Designing a nanobody against a DUF1902 protein

The target is a DUF1902 domain-containing protein from Bacillota, possibly one domain of a longer chain. Its site is mostly strands and loops, with aromatic side chains interspersed among acidic ones.

Target sequence: MKKIKIFLDYQCCPLWAYDEEGELICNELIDELKNETEIEEILDDIQNTYDSLFVDNDIYFEYQGFENEEEKDAFLRKISRVIDLIQLKVGGIYIVENKVNV

Starting nanobody: QVQLVESGGGMVQPGGSLRLSCAASGFPLGRHPMSWVRRAPGKGPEWVSTIFTPNGDTDYADSVKGRFTISRDNAKNTLYLQMNSLKPEDTALYYCAKFVPYRGLEPEYWGQGTQVTVSS

The two are predicted to dock like this:
Amino acid sequence: MKKIKIFLDYQCCPLWAYDEEGELICNELIDELKNETEIEEILDDIQNTYDSLFVDNDIYFEYQGFENEEEKDAFLRKISRVIDLIQLKVGGIYIVENKVNV
Amino acid sequence: QVQLVESGGGMVQPGGSLRLSCAASGFPLGRHPMSWVRRAPGKGPEWVSTIFTPNGDTDYADSVKGRFTISRDNAKNTLYLQMNSLKPEDTALYYCAKFVPYRGLEPEYWGQGTQVTVSS
């Protein structure tokens, strides 16, 4: 089966798609999900939230992380929710893995 | 403007090793995911490996896992690919890329490539 990994990198979509040979094929909303507005909105919010954890200016590039555990826990619940929605829509075609580490 | 220049390719016997380099200019290499992509004769682009930010996590195509190691030196703005236990099927033109999805690879994000030829 094809694979979706959900993981975070700076200024990247959280969705990383792989083919059956393990080759990375895209880092964007896959065609099978292009009409799924709720999934797209949650992925965008996850990306924006993660990007906000960085200092990125002319002098510094640094991951700061979440200020408190409540914000971190809410973020992780959002990731679990989007994974559930993605699995519901494409779980017969893709194996969906949570690889998030914050 | 972004410029990527690959080097370190050559001819090698099966089982041999090579280390590829990619000198980046026009952007700080350490702030972006960076990838190696290869094109074998008669084939389209094949993703090889990516190094991610900020923690330097790595990922590899199944065909090269355990044999290839991606790394970078942010002070030199240079990406590397250590290739060990080379096989004839590794013969290809190797490009470094500022990370882009496979179908979205743009010419301005990869260099001219460096040829790796594995044959007896």

All structures and binding outcomes here are computed predictions, and none comes from an assay. Each design is made from the incumbent, the best so far, and compared with it. Edits always refer to the nanobody.

We begin with F99Y/P101S in CDR3, where F99 rests on target W16 and N27, and P101 grazes N27. These edits leave predicted binding about where it was, so the start remains the incumbent. The tyrosine finds no lasting partner and the serine only brushes the target, suggesting that the F99 contacts are dispensable.

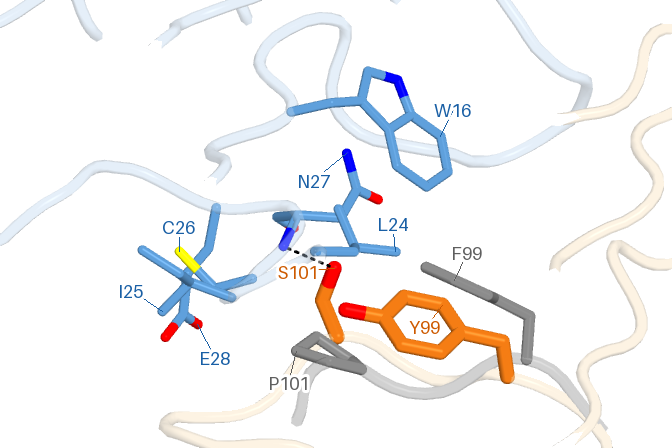
F99Y/P101S near target W16, C26 and N27, with old side chains gray, new ones orange and target residues blue. The close-ups each come from a single predicted structure, whose polar contacts are dashed; some don't hold up in repeat predictions, and the text doesn't count them.

R31S/P33W/F52K spans CDR1 and CDR2. Binder R31 forms a salt bridge with target D56, hydrogen bonds to the target's N57 backbone and lies against its F61. Binder P33 touches target C12, and F52 sits against target F7, D9 and W16. Predicted binding is judged far worse. No reliable pose emerges, plausibly because a charge pair and aromatic packing disappear together.

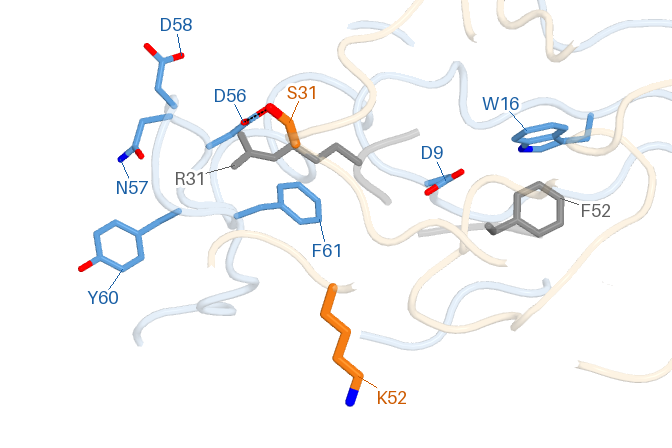
R31S/F52K with target D9, W16, D56 and F61.

P33H/F52V alters the same contacts with target C12 and the F7/W16 patch, but keeps binder R31. The prediction is a worse binder. Its placement is uncertain too; valine may be too small to replace the ring, or histidine may fit poorly.

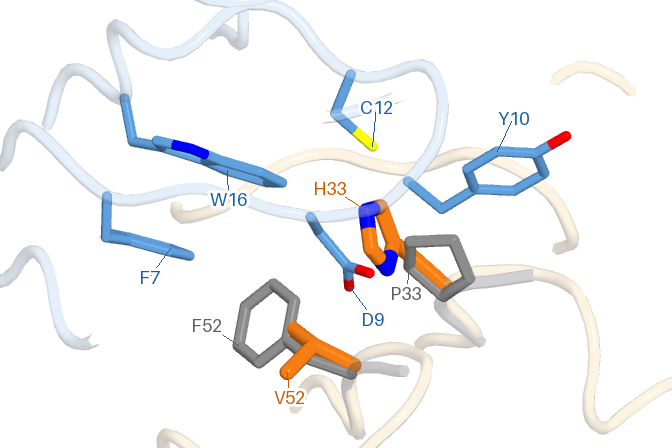
P33H/F52V laid onto the incumbent's pose, with target F7, C12 and W16.

P54M/P101G replaces the CDR2 proline lying against target F54 and Y63, and the CDR3 proline grazing target N27. This variant is predicted to be a far stronger binder and becomes the incumbent. Methionine meets the same rings, glycine skims target L24 to C26, and binder F52 loses touch with target D9. A flexible hydrophobic chain may fit those rings better, while glycine may let CDR3 settle.

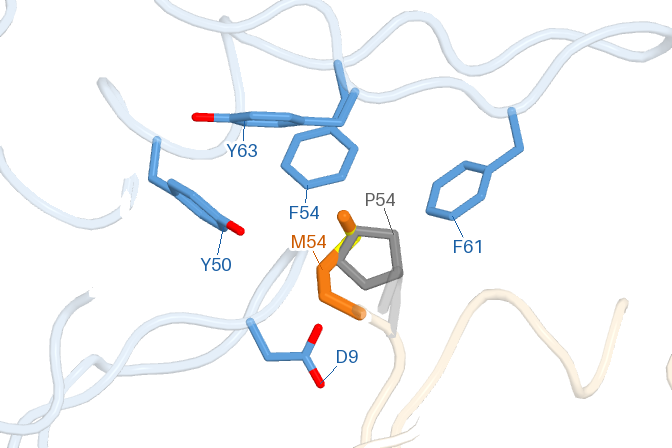
P54M with target Y50, F54 and Y63.

Next comes T53V/D57R/F99I. Binder T53 hydrogen bonds to target D9 through backbone and side chain and touches target F61; binder D57 and, by now, F99 have no steady partners. The edits boost predicted binding and are carried forward. Valine keeps the backbone bond and nestles against target D9, Y10 and F61, arginine reaches target F7, and isoleucine stays free. Binder F52 regains target D9, while D59 loses its salt bridge to target K5. The added packing probably outweighs the lost polar contacts.

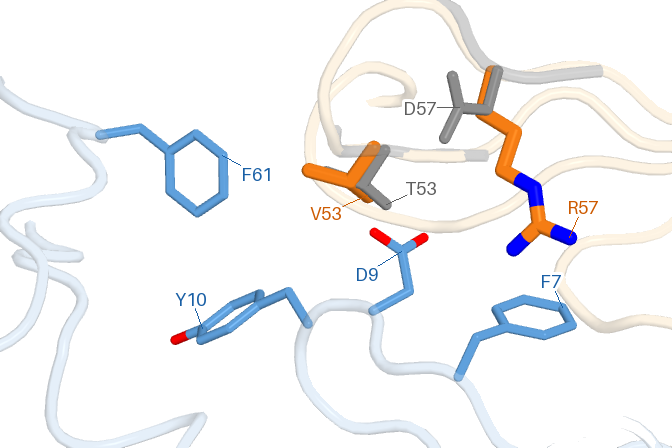
T53V/D57R with target F7, D9, Y10 and F61.

V53T/I99L/R103G changes that valine, the free isoleucine and binder R103, which lies on target I25 and pairs with its backbone. The prediction flags a loss of affinity. Threonine recovers its bond to target D9 and leucine reaches target W16, but the contacts from position 53 to target Y10 and from 103 to target I25 vanish. Either loss could be responsible.

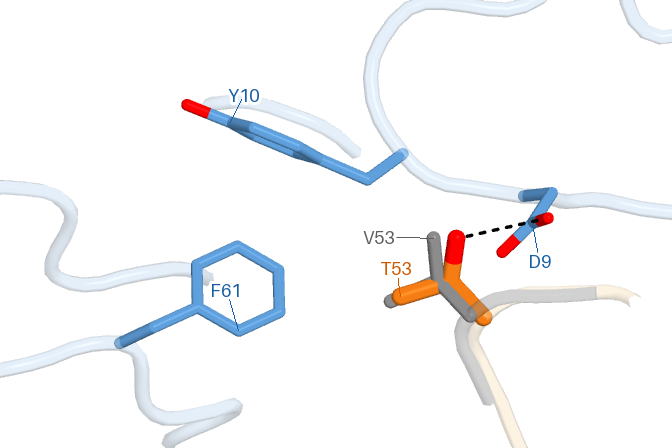
V53T with target D9, Y10 and F61.

M54F/D59Y/G101Y replaces the methionine on target F54 and Y63, the aspartate hydrogen bonded to target Y18, and the CDR3 glycine. Placed in the incumbent, these edits shift predicted binding sharply for the worse. No dependable pose remains, so crowding by the new rings is only a guess.

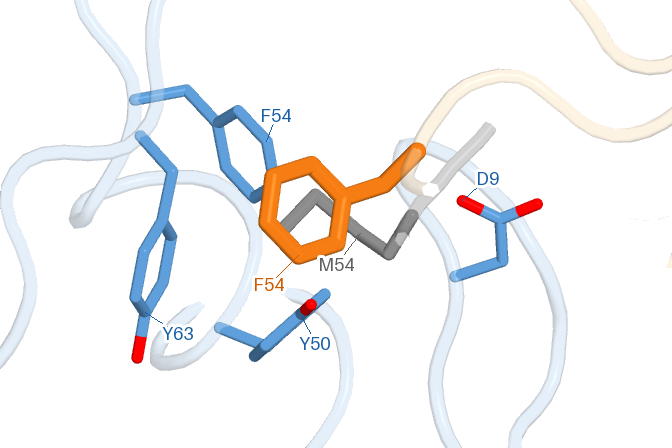
M54F with target Y50, F54 and Y63.

R31A/R57N/V100F removes the arginines contacting target D56 and F7, and enlarges binder V100, which rests on target W16 and N27. Against the incumbent, computed binding is judged far worse. The complex is poorly defined, and lost charge pairing or extra CDR3 bulk could each contribute.

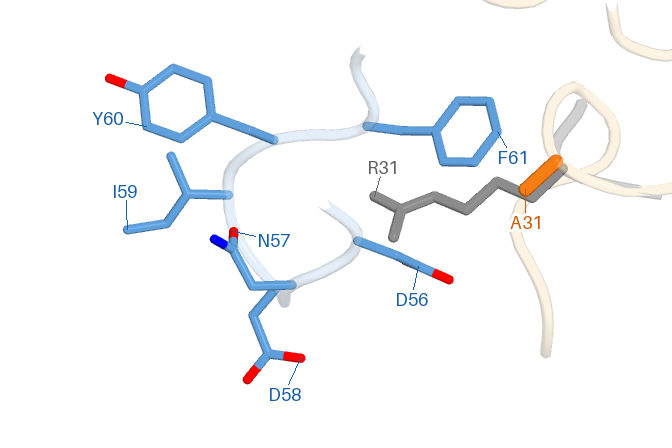
R31A with target D56, N57 and F61.

R31H/M54Y/G101L changes the partners of target D56, the F54/Y63 pair and the L24 to C26 stretch. The prediction is a much poorer binder. Histidine still touches target F61 but loses the salt bridge and hydrogen bond, tyrosine keeps methionine's contacts, and leucine only grazes the target. Losing arginine's reach and charge is the most visible explanation, though it is not isolated.

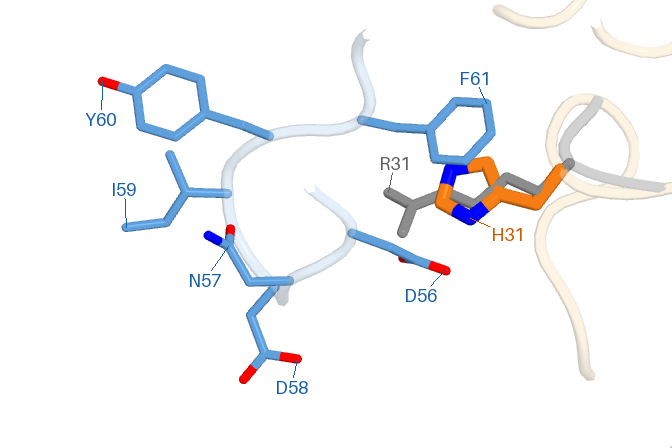
R31H with target D56, N57 and F61.

V53Y/R57V replaces the valine against target D9, Y10 and F61 and the arginine on target F7. This variant is modelled as a far weaker binder. Tyrosine keeps the backbone bond but packs against target F54 and F61, leaving D9 and Y10, and position 57 disengages. The ring may be too large for the valine's niche.

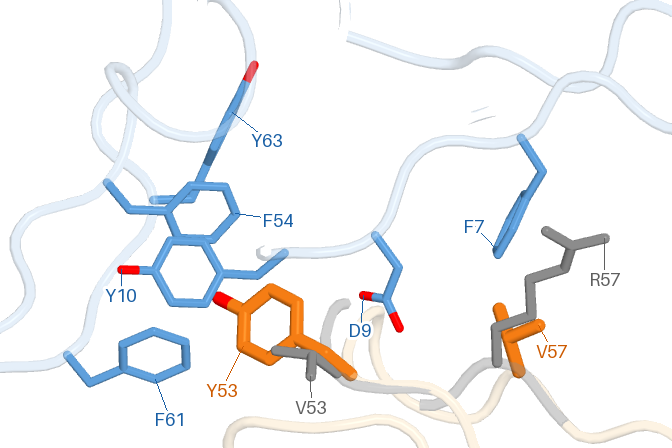
V53Y/R57V with target F7, Y10, F54 and F61.

In G30V/F52L/Y102R, binder G30 grazes target F61 and F52 covers the target's F7/W16 patch. Binder Y102 hydrogen bonds to target D19 and lies along target L24 and I25, backbone to backbone. The swap severely impairs predicted binding. Valine and leucine keep the old contacts, but the new arginine pairs with target D44 instead, and binder R57 leaves target F7. A new salt bridge apparently cannot make up for these losses.

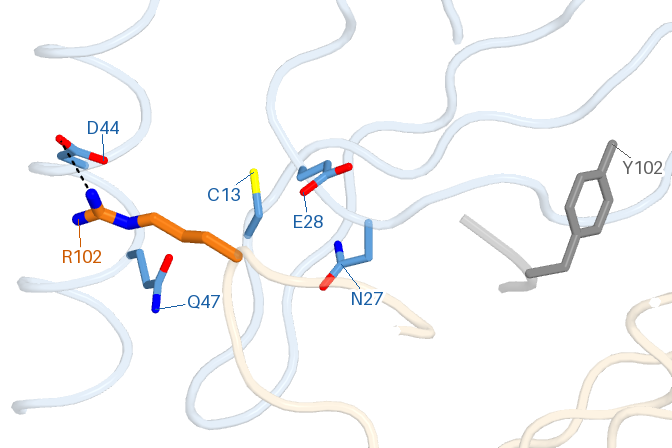
Y102R near target D44 and Q47, with the old binder laid onto the new pose.

H32P/D59E/G101D alters a light contact with target Q11, the hydrogen bond to target Y18 and the glycine beside target L24. The prediction flags a large affinity loss. Glutamate keeps the bond and adds a salt bridge to target K5, while the other new residues make no lasting contact. Proline may distort CDR1, or aspartate may suit this acidic target poorly.

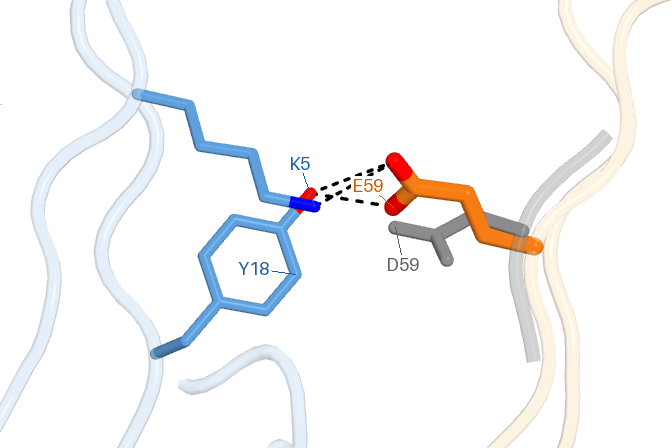
D59E with target K5 and Y18.

V53T/M54P/R57D restores the starting CDR2 at positions touching target Y10, Y63 and F7, respectively. In the incumbent, this shifts computed binding strongly downward. All those contacts go, and proline only skims target D9, Y50 and F54, which suggests that CDR2 packing matters considerably.

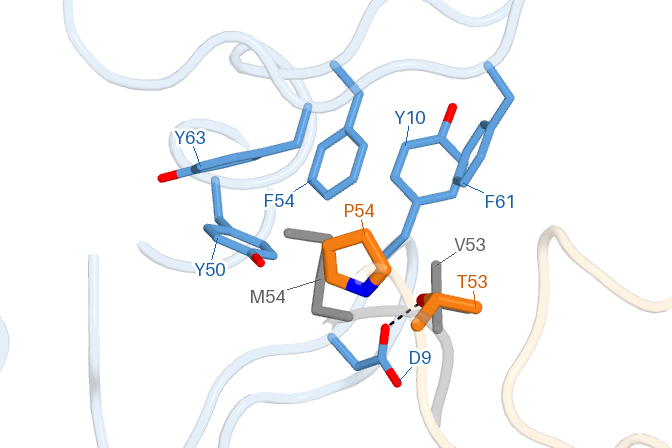
V53T/M54P with target D9, Y10, F54 and Y63.

V53K/V100R puts positive charges where valines meet target Y10 and W16. Predicted binding is judged far poorer. No convincing pose is found; despite the target's acidity, long charged chains probably fit badly at these packing positions.

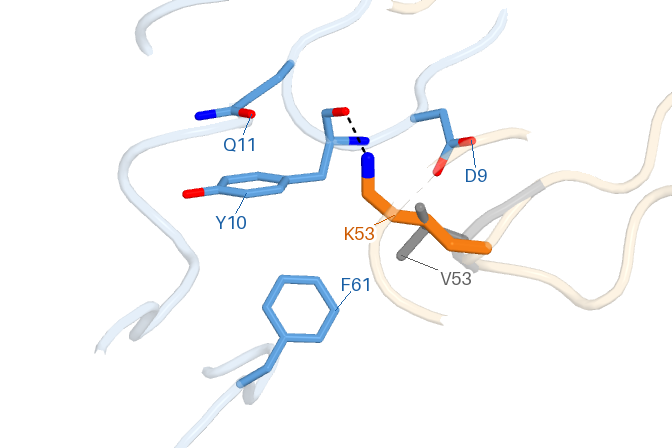
V53K with target D9, Y10 and F61.

R31W/D59F/Y102R replaces the side chains bonded to target D56, Y18 and D19. The result is expected to be a far worse binder. It cannot be placed reliably, perhaps because polar anchors across the site change at once.

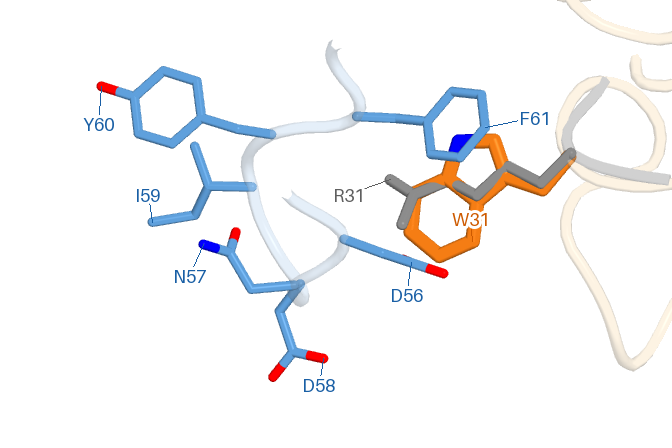
R31W laid onto the incumbent's pose, with target D56, N57 and F61.

V53H/G101L/G104H changes the valine by target Y10, the glycine skimming target L24 to C26, and a glycine with no steady partner. Set against the incumbent, it is predicted to bind far more weakly. Like tyrosine earlier, H53 leaves target Y10 for F54, and binder M54 loses target Y63 and its backbone bond to target D9. Bulk at 53 may displace its neighbour, though the lost glycines could matter too.

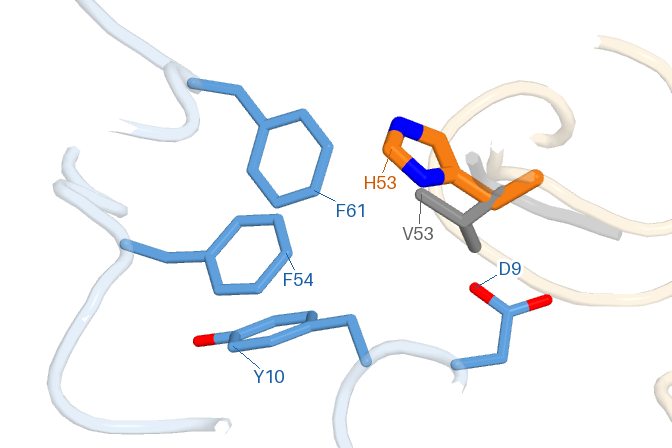
V53H with target D9, Y10, F54 and F61.

F52T/D59Y shrinks the residue on target F7, D9 and W16 and enlarges the one bonded to target Y18. The change greatly impairs modelled binding. There is no trustworthy pose to explain why, although threonine would presumably cover less of the aromatic patch.

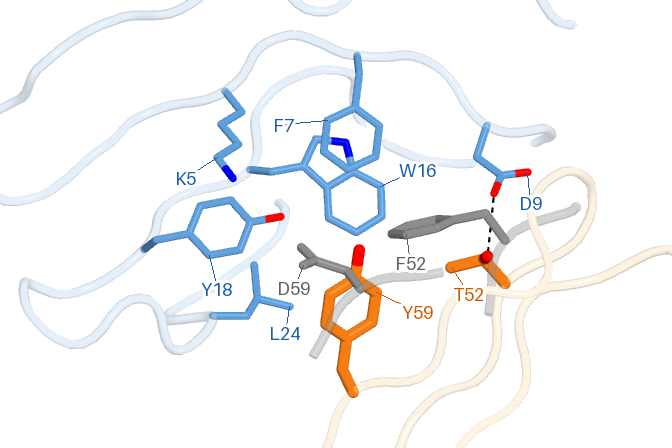
F52T/D59Y with target F7, W16 and Y18.

V53T/R57D reverts the residues touching target Y10 and F7 while keeping binder M54. The prediction flags lower affinity. Both contacts go, as does the methionine's backbone bond to target D9, although the salt bridge to target K5 returns. The drop is smaller than when M54P accompanied these same edits, which argues that methionine contributes in its own right.

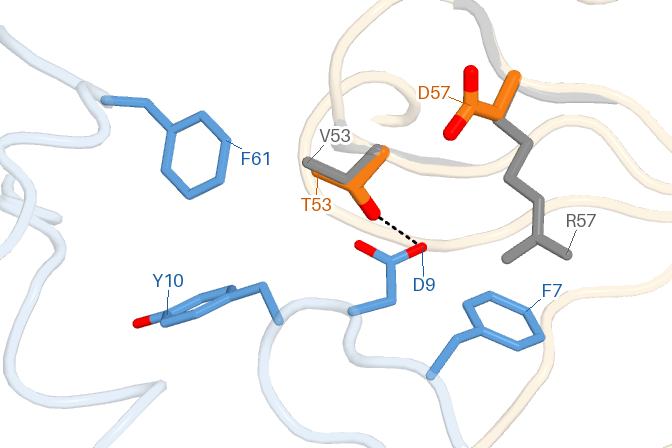
V53T/R57D with target F7, D9, Y10 and F61.

V53R/M54Y/D59Y enlarges the CDR2 residues facing target Y10, Y63 and Y18. Together they shift predicted binding far below the incumbent's. The pose is unresolved, and an overfilled interface is one possible cause.

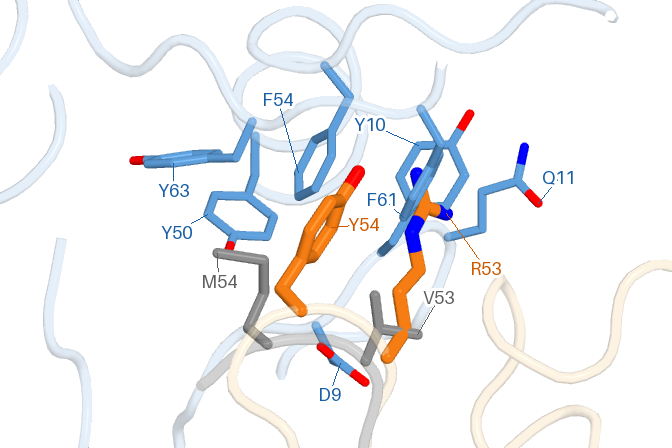
V53R/M54Y laid onto the incumbent's pose, with target D9, Y10, F54 and Y63.

The best design overall carries T53V/P54M/D57R/F99I/P101G. It is predicted to bind far better than the start, with moderate confidence in its interface.

Final nanobody: QVQLVESGGGMVQPGGSLRLSCAASGFPLGRHPMSWVRRAPGKGPEWVSTIFVMNGRTDYADSVKGRFTISRDNAKNTLYLQMNSLKPEDTALYYCAKIVGYRGLEPEYWGQGTQVTVSS

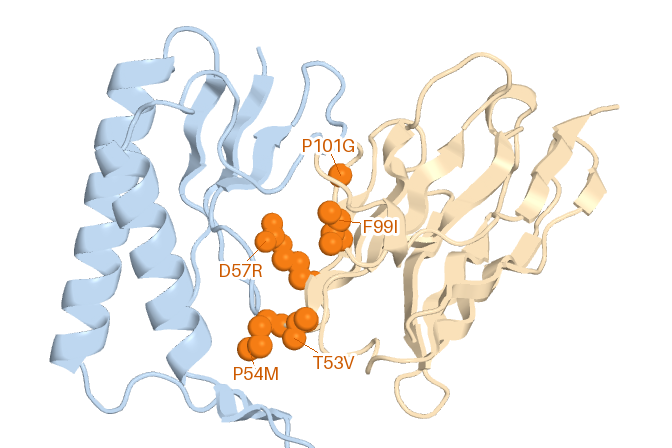
The final complex, with target pale blue, nanobody pale orange and side chains that differ from the start as orange spheres.

The predictions favor a CDR2 that packs closely against the target's aromatics while its backbone hydrogen bonds to target D9. That means phenylalanine at 52 for target F7 and W16, compact valine at 53 for target Y10 and F61, and flexible methionine at 54 for target F54 and Y63. Arginine at 57 adds contact with target F7, though it is never tested alone.

Around this core, they favor keeping binder R31 for target D56, D59 for target Y18, V100 for target W16, and Y102 and R103 along the target's L24/I25 stretch, with glycine at 101. Since the edits come in groups, these assignments are inferences. The predictions disfavor designs with bulky or charged residues at 53, 100 or 101, rings at 54 or 59, or a smaller residue at 52, and they do not reward trading close packing for an extra salt bridge.